# Recognition of a Paracoccus BLUF domain-containing protein by a nanobody

A surface that mixes aromatic rings with charged side chains and exposed backbone poses a double problem: a binder must cover the nonpolar groups without stranding the polar ones. The target here, a BLUF domain-containing protein from Paracoccus, presented such a site.

Target sequence: MAVSVGDLRLNDMTMDAPAQKVERLSYCLYRSSAAPGLNAPALDYLLVKSRIRNQELGLSGCLHYENGIFFQWLEGPPSALYPLLSKLEEDSRHINFTVLDQGSLEQRIFDQWQMRFSDSQVASLFNWLTTQNKTEVSADDYAQNVKNFMKSIG

Starting nanobody: DVQLVESGGGSVQAGGSLRLSCAASGRSLSGYVTAWFRQAPGKEREFVVAILPRNGLMSYADSVKGRFTISVDNAKDTVYLQMNSLKPEDTAVYYCAASKRISIEPEGFDYWGLGTQVTVSS

A model of the two together, with the target as the first chain:
């Protein structure tokens, strides 16, 4: 959308502040199953590679690991996020990749993190779900509750 | 409604293994939390493990972590409990349960099997 100076009329606007770079942001929350035999060193290596990738692509996020299941929130520019998600979906190293929610984002939730790591020692998603208004396992309520949990750890 | 039938119980020496099965009929398990509970004589029914549908998230009681593994075969509507490194303290009747609600309390489950006996001798 083109905005002319005449339309905005530089009344008492903050246009003279340093121009804020407007970053269009998207997010995706997905789950996948850990490959059989995943151990602590392999998880640490995965985290290192994910953090390097995210720094290079301008992404941020959180990886929650609980009893063999990964839940991941990725956020950042759509031009970086969506190609990565396509690669992740086709990556044979993931089992049962499933997008739980995605959309636009006004501001980053994990801005300070290339990839924040969380596991059941930090916070248990299962236990959290048991305390949330007797959560039913319908698809819509389920995904929304997982999304709310991820936000709560950000 | 969901009907649940457990099988695979029996007697085993300490350190042994058993695999329990819970076959569901009536409705698909894909819409249900499924869990195993157990009850030793004179004790209340206690949580062993649960698995959430679709995303596969699990919770294990501390007393069985690392020894017991839950799994689900959705094509057969069957949930399994692999029990390794069994101890005499694992002796109990094991019950399969299902619910549309997420819970670890017996009161949170609407459907129950009749149970299968597991006896672990020292």
């Amino acid at each position: 959308m083109a905005v002319s100076v005449g339309d905005l009329r530089l009344n008492d606007m903050t246009m003279d502040a340093p121009a804020q770079k407007v970053e269009r942001l998207s997010y995706c929350l997905y789950r996948s199953s850990a490959a059989p035999g995943l151990n602590a060193p392999a998880l640490d290596y995965l985290l290192v590679k994910s953090r390097i990738r995210n720094q290079e692509l301008g992404l941020s996020g959180c990886l929650h690991y609980e009893n063999g299941i990964f839940f991941q929130w990725l956020e950042g520019p759509p031009s970086a996020l969506y190609p990565l998600l396509s690669k992740l979906e086709e990556d044979s190293r993931h089992i049962n990749f499933t997008v739980l929610d995605q959309g636009s984002l006004e501001q980053r939730i994990f801005d300070q993190w290339q990839m924040r790591f969380s596991d059941s020692q930090v916070a248990s998603l299962f236990n959290w779900l048991t305390t949330q208004n007797k959560t039913e396992v319908s698809a819509d309520d389920y995904a929304q509750n997982v999304k709310n949990f991820m936000k709560s750890i950000g | 409604d969901v009907q649940l039938v457990e099988s695979g119980g029996g007697s085993v020496q300490a350190g042994g293994s058993l695999r329990l099965s819970c076959a569901a009929s009536g409705r698909s398990l894909s819409g249900y939390v499924t869990a195993w509970f157990r009850q030793a004589p004179g004790k209340e029914r206690e949580f062993v493990v649960a698995i959430l549908p679709r995303n596969g998230l699990m919770s294990y009681a501390d007393s069985v972590k690392g020894r017991f593994t839950i799994s689900v075969d959705n094509a057969k509507d069957t949930v399994y409990l692999q029990m390794n490194s069994l101890k005499p303290e694992d002796t109990a009747v094991y019950y399969c349960a299902a619910s549309k609600r997420i819970s670890i309390e017996p009161e949170g489950f609407d459907y129950w099997g009749l149970g299968t006996q597991v006896t672990v001798s020292s």

Numbering runs sequentially along each chain, without an antibody scheme. All structures and binding effects were computed rather than measured, and may be mistaken.

Initially, the nanobody's CDR2 loop lay against target Phe71, Phe126 and Tyr142. Its CDR3 also touched Phe126 and formed backbone hydrogen bonds with target Thr135 and Val137. This design served as the first lead.

## Leu57→Met/Arg101→Ile

With Leu57→Met/Arg101→Ile engineered in, the target was predicted to find the nanobody a far looser partner. Binder Leu57 had nestled among target Glu66, Phe71, Leu125 and Phe126, whereas Arg101 only grazed the target's loop. No reliable pose emerged. Disturbed packing at 57 seemed the likelier cause, although the mutations were not separated.

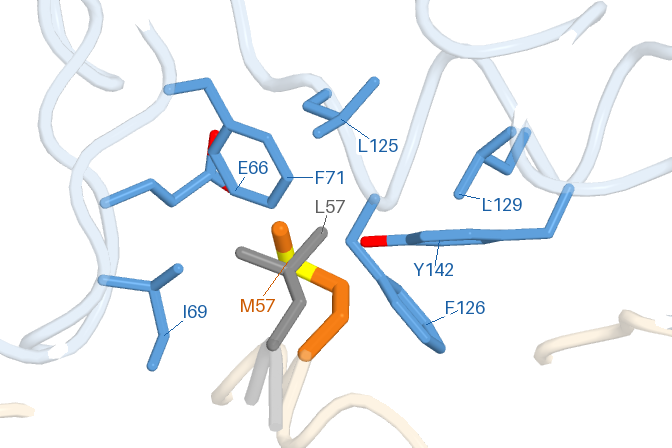
Leu57→Met near target Phe71, Leu125 and Phe126, with the old side chain gray, the new one orange and target residues blue. These views use one predicted model apiece and draw its polar contacts as dashes; only those that persist from model to model count as bonds in the text.

## Leu57→Pro/Ile104→Val

The Leu57→Pro/Ile104→Val variant was modelled to associate far less readily than the current lead. Both original side chains had touched target Phe126, and their replacements could not be placed with confidence. Proline restricts the backbone and valine shortens the side chain, so either could have loosened that packing.

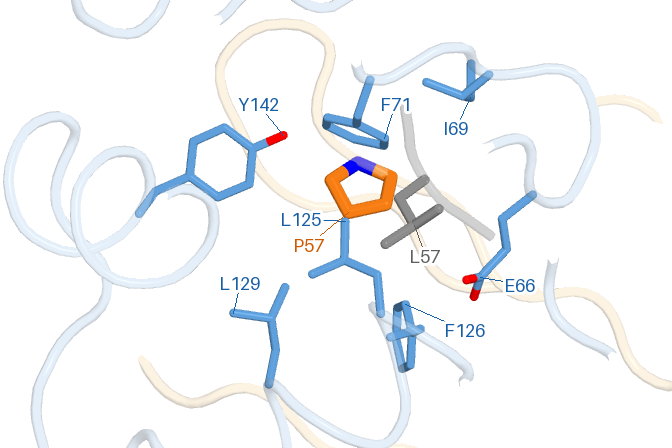
Leu57→Pro beside target Glu66, Phe71, Leu125 and Phe126.

## Ser59→Ala/Lys100→Arg

For Ser59→Ala/Lys100→Arg, the computed result was a large loss of binding relative to the current lead. Binder Ser59 had rested on target Phe126, and binder Lys100 had made a backbone hydrogen bond with target Val137. The variant's geometry was uncertain, and the old contacts did not explain why such conservative mutations cost so much.

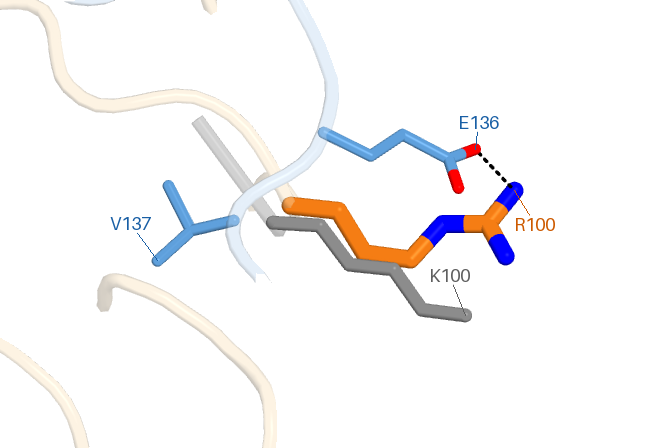
Lys100→Arg beside target Glu136 and Val137.

## Tyr32→Ser/Gly56→Glu

When Tyr32→Ser/Gly56→Glu was introduced, the predicted verdict for binding was improvement. In CDR1, Tyr32 had lacked a steady contact, while serine lightly touched target Val137. In CDR2, Gly56 had skimmed target Arg31 and Ile69, while glutamate packed against target Tyr142.

Binder Leu57 and Met58 gained packing on target Ile69, although binder Arg54 lost its hydrogen bond to Val137 and binder Asn55 its packing on Arg31 and Tyr142. A carboxylate near the target's arginine may have helped, but neither mutation could be credited alone. This variant became the current lead.

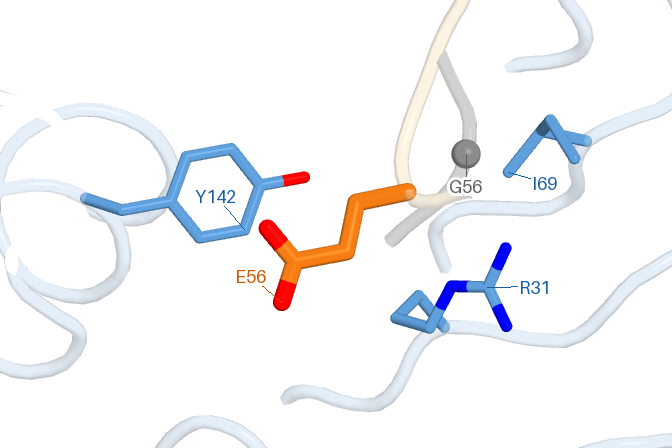
Gly56→Glu among target Arg31, Ile69 and Tyr142.

## Leu57→Ala/Ser59→Val

With Leu57→Ala/Ser59→Val, the nanobody was expected to bind far less tightly than the current lead. Binder Leu57 had bridged the target's strands and helix, and Ser59 had adjoined target Phe126. No dependable arrangement was found. Alanine probably left a gap, while branched valine may have crowded the ring.

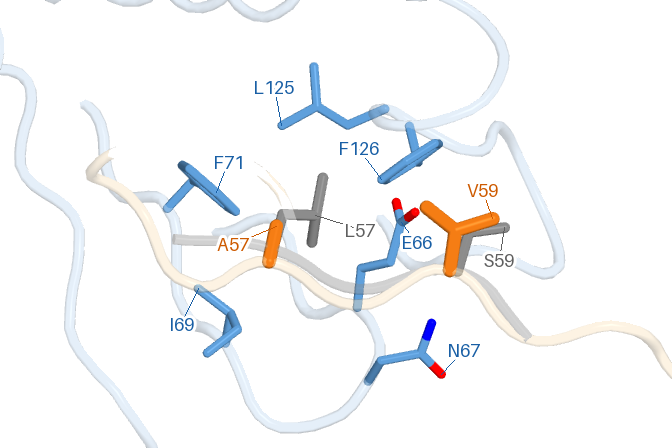
Leu57→Ala/Ser59→Val laid onto the earlier pose, near target Ile69, Phe71 and Phe126.

## Arg54→Ile/Ser103→Phe

The nanobody bearing Arg54→Ile/Ser103→Phe was predicted to adhere far worse than the current lead. Binder Arg54 had only brushed target Val137 and Ala139, as Ser103 had target Phe126 and Thr130. These marginal contacts did not account for the loss, and the hydrophobic replacements could not be located reliably.

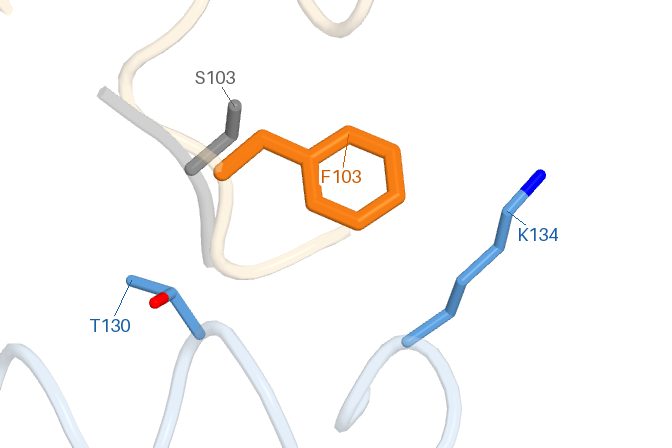
Ser103→Phe laid onto the earlier pose, near target Thr130 and Lys134.

## Ser32→Gly/Leu52→Tyr

Ser32→Gly/Leu52→Tyr made the nanobody a much looser predicted partner than the current lead. Binder Leu52 had fitted against target Phe126 and Tyr142, while Ser32 scarcely reached target Val137. The new complex was poorly defined. Tyrosine may have been too bulky beside those rings, and glycine may have made CDR1 more mobile.

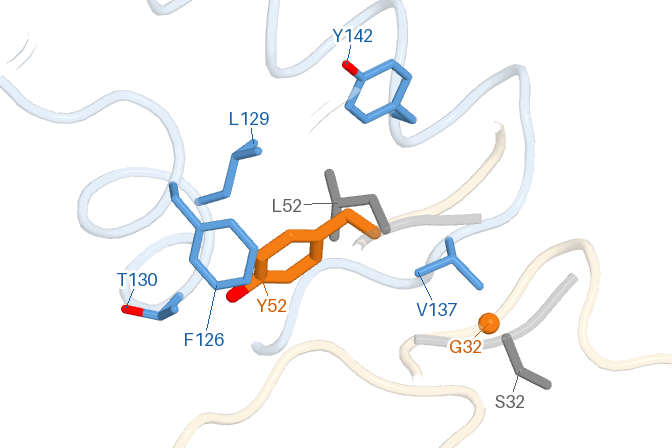
Ser32→Gly/Leu52→Tyr laid onto the earlier pose, near target Phe126, Val137 and Tyr142.

## Glu56→Gly/Ile104→Thr

The Glu56→Gly/Ile104→Thr variant was computed to associate much less readily than the current lead. It removed the side chain lying on target Tyr142 and put a smaller, more polar one where isoleucine had met target Phe126. Either change could have weakened packing, but no trustworthy structure showed how.

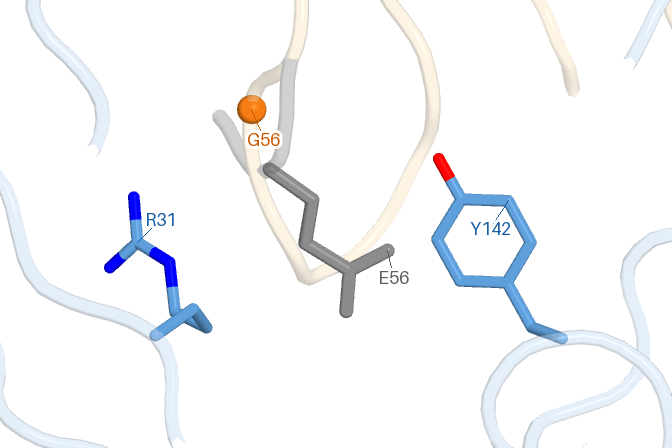
Glu56→Gly beside target Arg31 and Tyr142.

## Gly31→Ala/Ala50→Ser

For Gly31→Ala/Ala50→Ser, predicted binding fell far below that of the current lead. Binder Gly31 had made glancing contact with target Val137, and Ala50 had packed against target Phe126. The variant's placement remained unresolved. Burying a hydroxyl against the ring may have been costly, as may restricting the CDR1 backbone.

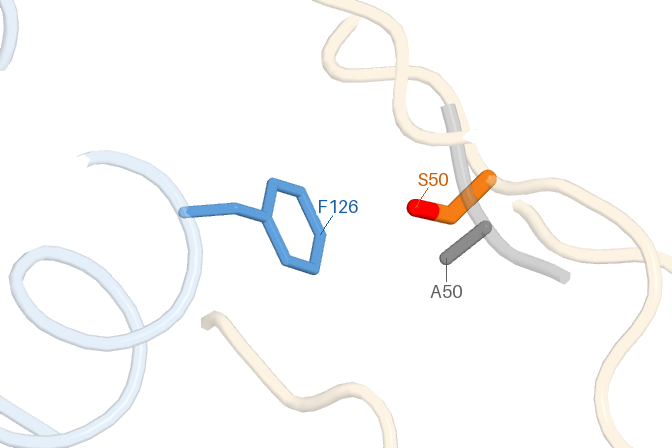
Ala50→Ser beside target Phe126.

## Ile102→Leu/Ile104→Asn

Once Ile102→Leu/Ile104→Asn entered the current lead, the computed verdict was severe impairment of binding. Binder Ile102 had contacted target Phe126, Leu129, Thr130, Thr135 and Val137, with Ile104 also on Phe126. No convincing pose resulted. Leucine branches differently and perhaps fitted poorly between the target's helix and loop, though asparagine could also have been responsible.

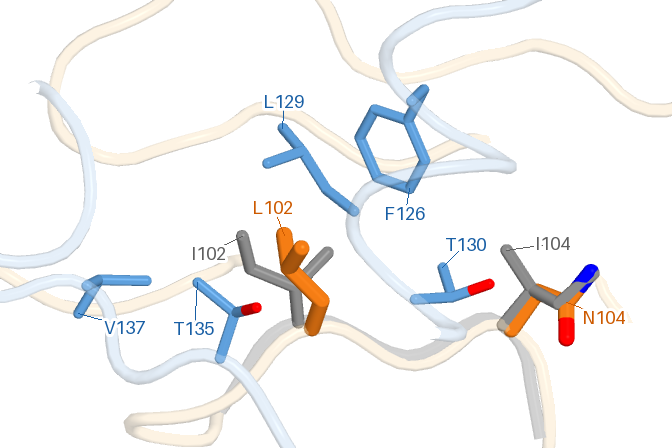
Ile102→Leu/Ile104→Asn laid onto the earlier pose, near target Phe126, Leu129 and Val137.

## Ile104→Lys/Gly108→Glu

With Ile104→Lys/Gly108→Glu, the nanobody was predicted to bind more tightly than the current lead. Lysine retained isoleucine's packing on target Phe126 and added a hydrogen bond to target Asn127, a dual role suited to a hydrocarbon chain ending in an amine. Binder position 108, also in CDR3, had no persistent contact before or after.

Elsewhere, binder Glu56 exchanged packing on target Tyr142 for a hydrogen bond from its backbone to target Arg31. The contacts pointed toward lysine, but an indirect contribution from Glu108 remained possible. Both mutations were carried forward in the current lead.

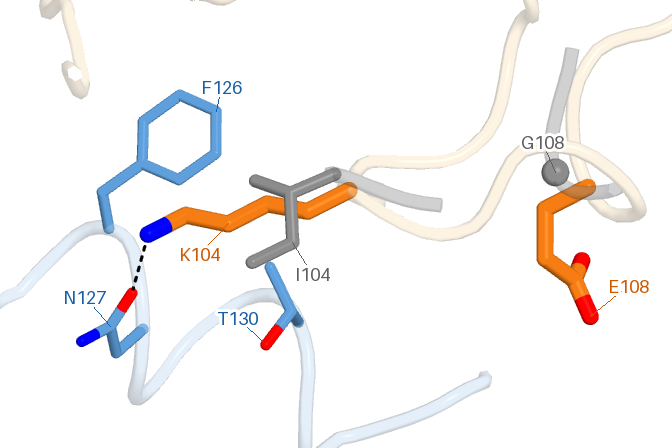
Ile104→Lys/Gly108→Glu with target Phe126, Asn127 and Thr130.

## Ser32→Tyr/Ile102→Val

The nanobody bearing Ser32→Tyr/Ile102→Val was expected to hold the target less well than the current lead. Valine kept contact with target Phe126 and Leu129 but lost isoleucine's packing on Thr135, Val137 and Tyr142, and the backbone hydrogen bond with Thr135. Tyrosine gave up serine's faint touch on Val137.

Binder Pro53, Glu56 and Leu57 also lost contacts, with target Val137, Arg31 and Ile69 respectively. The shorter side chain at 102 plausibly loosened the fit, although its effect was not isolated.

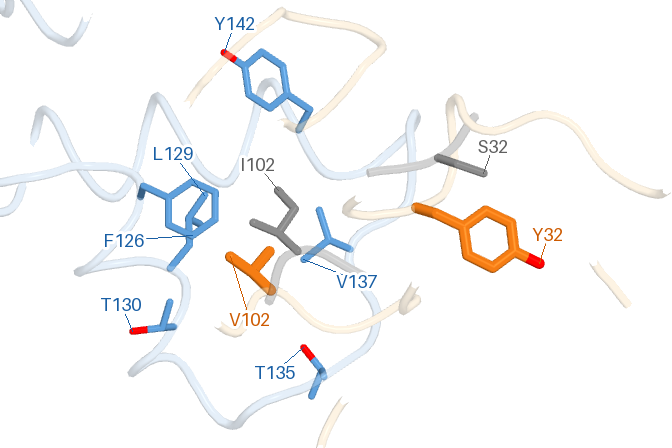
Ser32→Tyr/Ile102→Val with target Phe126, Leu129, Thr135 and Val137.

## Ser59→Asn/Lys104→Thr

Given Ser59→Asn/Lys104→Thr, the target was predicted to find a far weaker partner than the current lead. Asparagine preserved serine's contact with target Phe126 and hydrogen-bonded to target Asn127, while threonine lost lysine's bond to Asn127 and hardly reached Phe126.

Contacts appeared with target Glu136, Ala139 and Tyr142, but binder Leu52, Pro53 and Glu56 lost theirs with target Tyr142, Val137 and Arg31 respectively. Reaching Asn127 from another position apparently could not offset the losses.

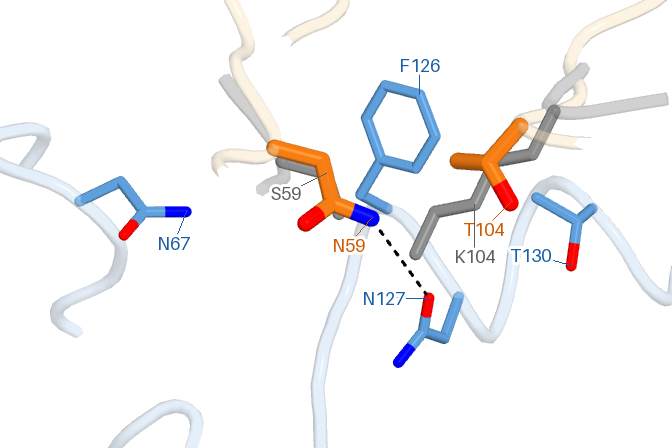
Ser59→Asn/Lys104→Thr near target Asn67, Phe126 and Asn127.

## Leu52→Gln/Glu56→Ser

The Leu52→Gln/Glu56→Ser variant was modelled to associate far less readily than the current lead. Binder Leu52 had packed against target Phe126 and Tyr142, and the Glu56 backbone had bonded to target Arg31. No credible pose was obtained. A polar amide probably suited the rings poorly, and serine removed a potentially favorable charge.

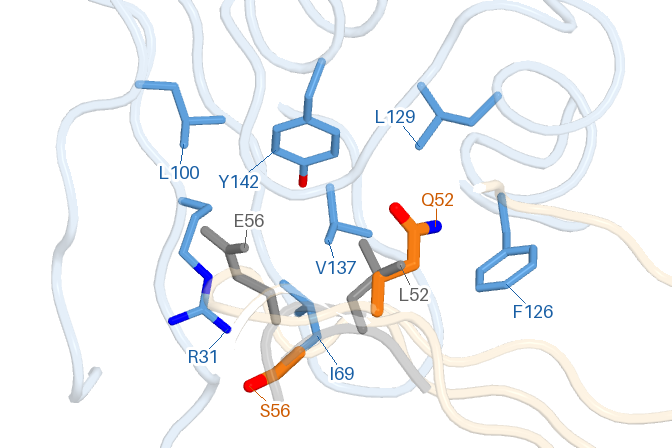
Leu52→Gln/Glu56→Ser laid onto the earlier pose, near target Arg31, Phe126 and Tyr142.

## Lys100→His/Ile102→Leu

For Lys100→His/Ile102→Leu, the predicted result was a steep loss of binding against the current lead. Binder Lys100 had leaned on target Glu136, and both original residues had paired with the backbone of the target's loop. The new contacts could not be established. This second loss with Leu102 suggested that shape mattered there, although another mutation accompanied it each time.

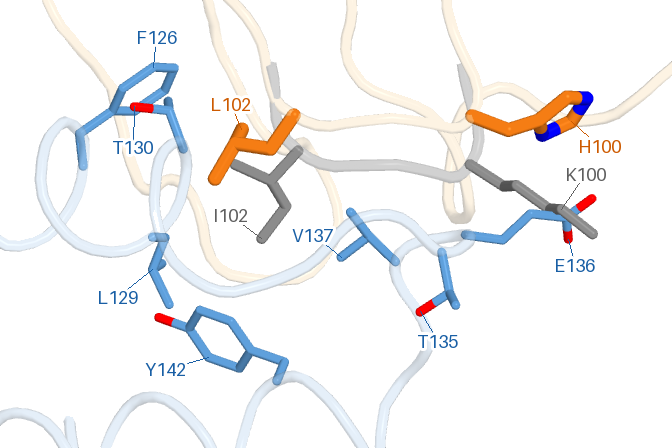
Lys100→His/Ile102→Leu near target Phe126, Thr135, Glu136 and Val137.

## The resulting design and its site

The best design overall carried Tyr32→Ser/Gly56→Glu/Ile104→Lys/Gly108→Glu. It was predicted to bind far better than the starting nanobody, with a confidently modelled interface.

Final sequence: DVQLVESGGGSVQAGGSLRLSCAASGRSLSGSVTAWFRQAPGKEREFVVAILPRNELMSYADSVKGRFTISVDNAKDTVYLQMNSLKPEDTAVYYCAASKRISKEPEEFDYWGLGTQVTVSS

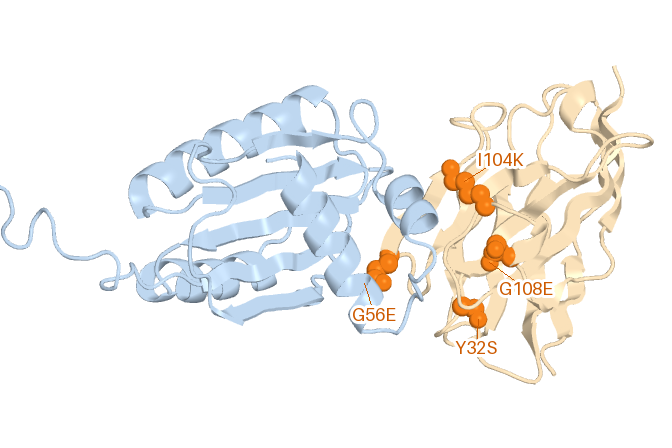
The whole final complex, with the target pale blue, the binder pale orange and side chains that differ from the start as orange spheres.

The predictions favored a close enclosure of target Phe126: small binder residues at Ala50 and Ser59, leucines at 52 and 57, and Ile102 spanning the target's helix and loop. At binder position 104 they favored lysine, which touched the ring while reaching target Asn127, and at 56 glutamate, near target Arg31. These arrived with Glu108 and Ser32 respectively, so the credit remained shared.

Backbone hydrogen bonds completed the interface, joining binder Asn55 and Glu56 to target Arg31, binder Met58 to target Asn67, and binder Lys100 and Ile102 to target Val137 and Thr135.

The predictions disfavored variants that reshaped binder Leu52, Leu57 or Ile102, replaced Ala50, Ser59 or Lys100, shortened residue 104, or put hydrophobic groups at peripheral positions 54 and 103. Each warning rested on paired mutations, but together they suggested that this site wanted a precise nonpolar fit with its polar rim satisfied.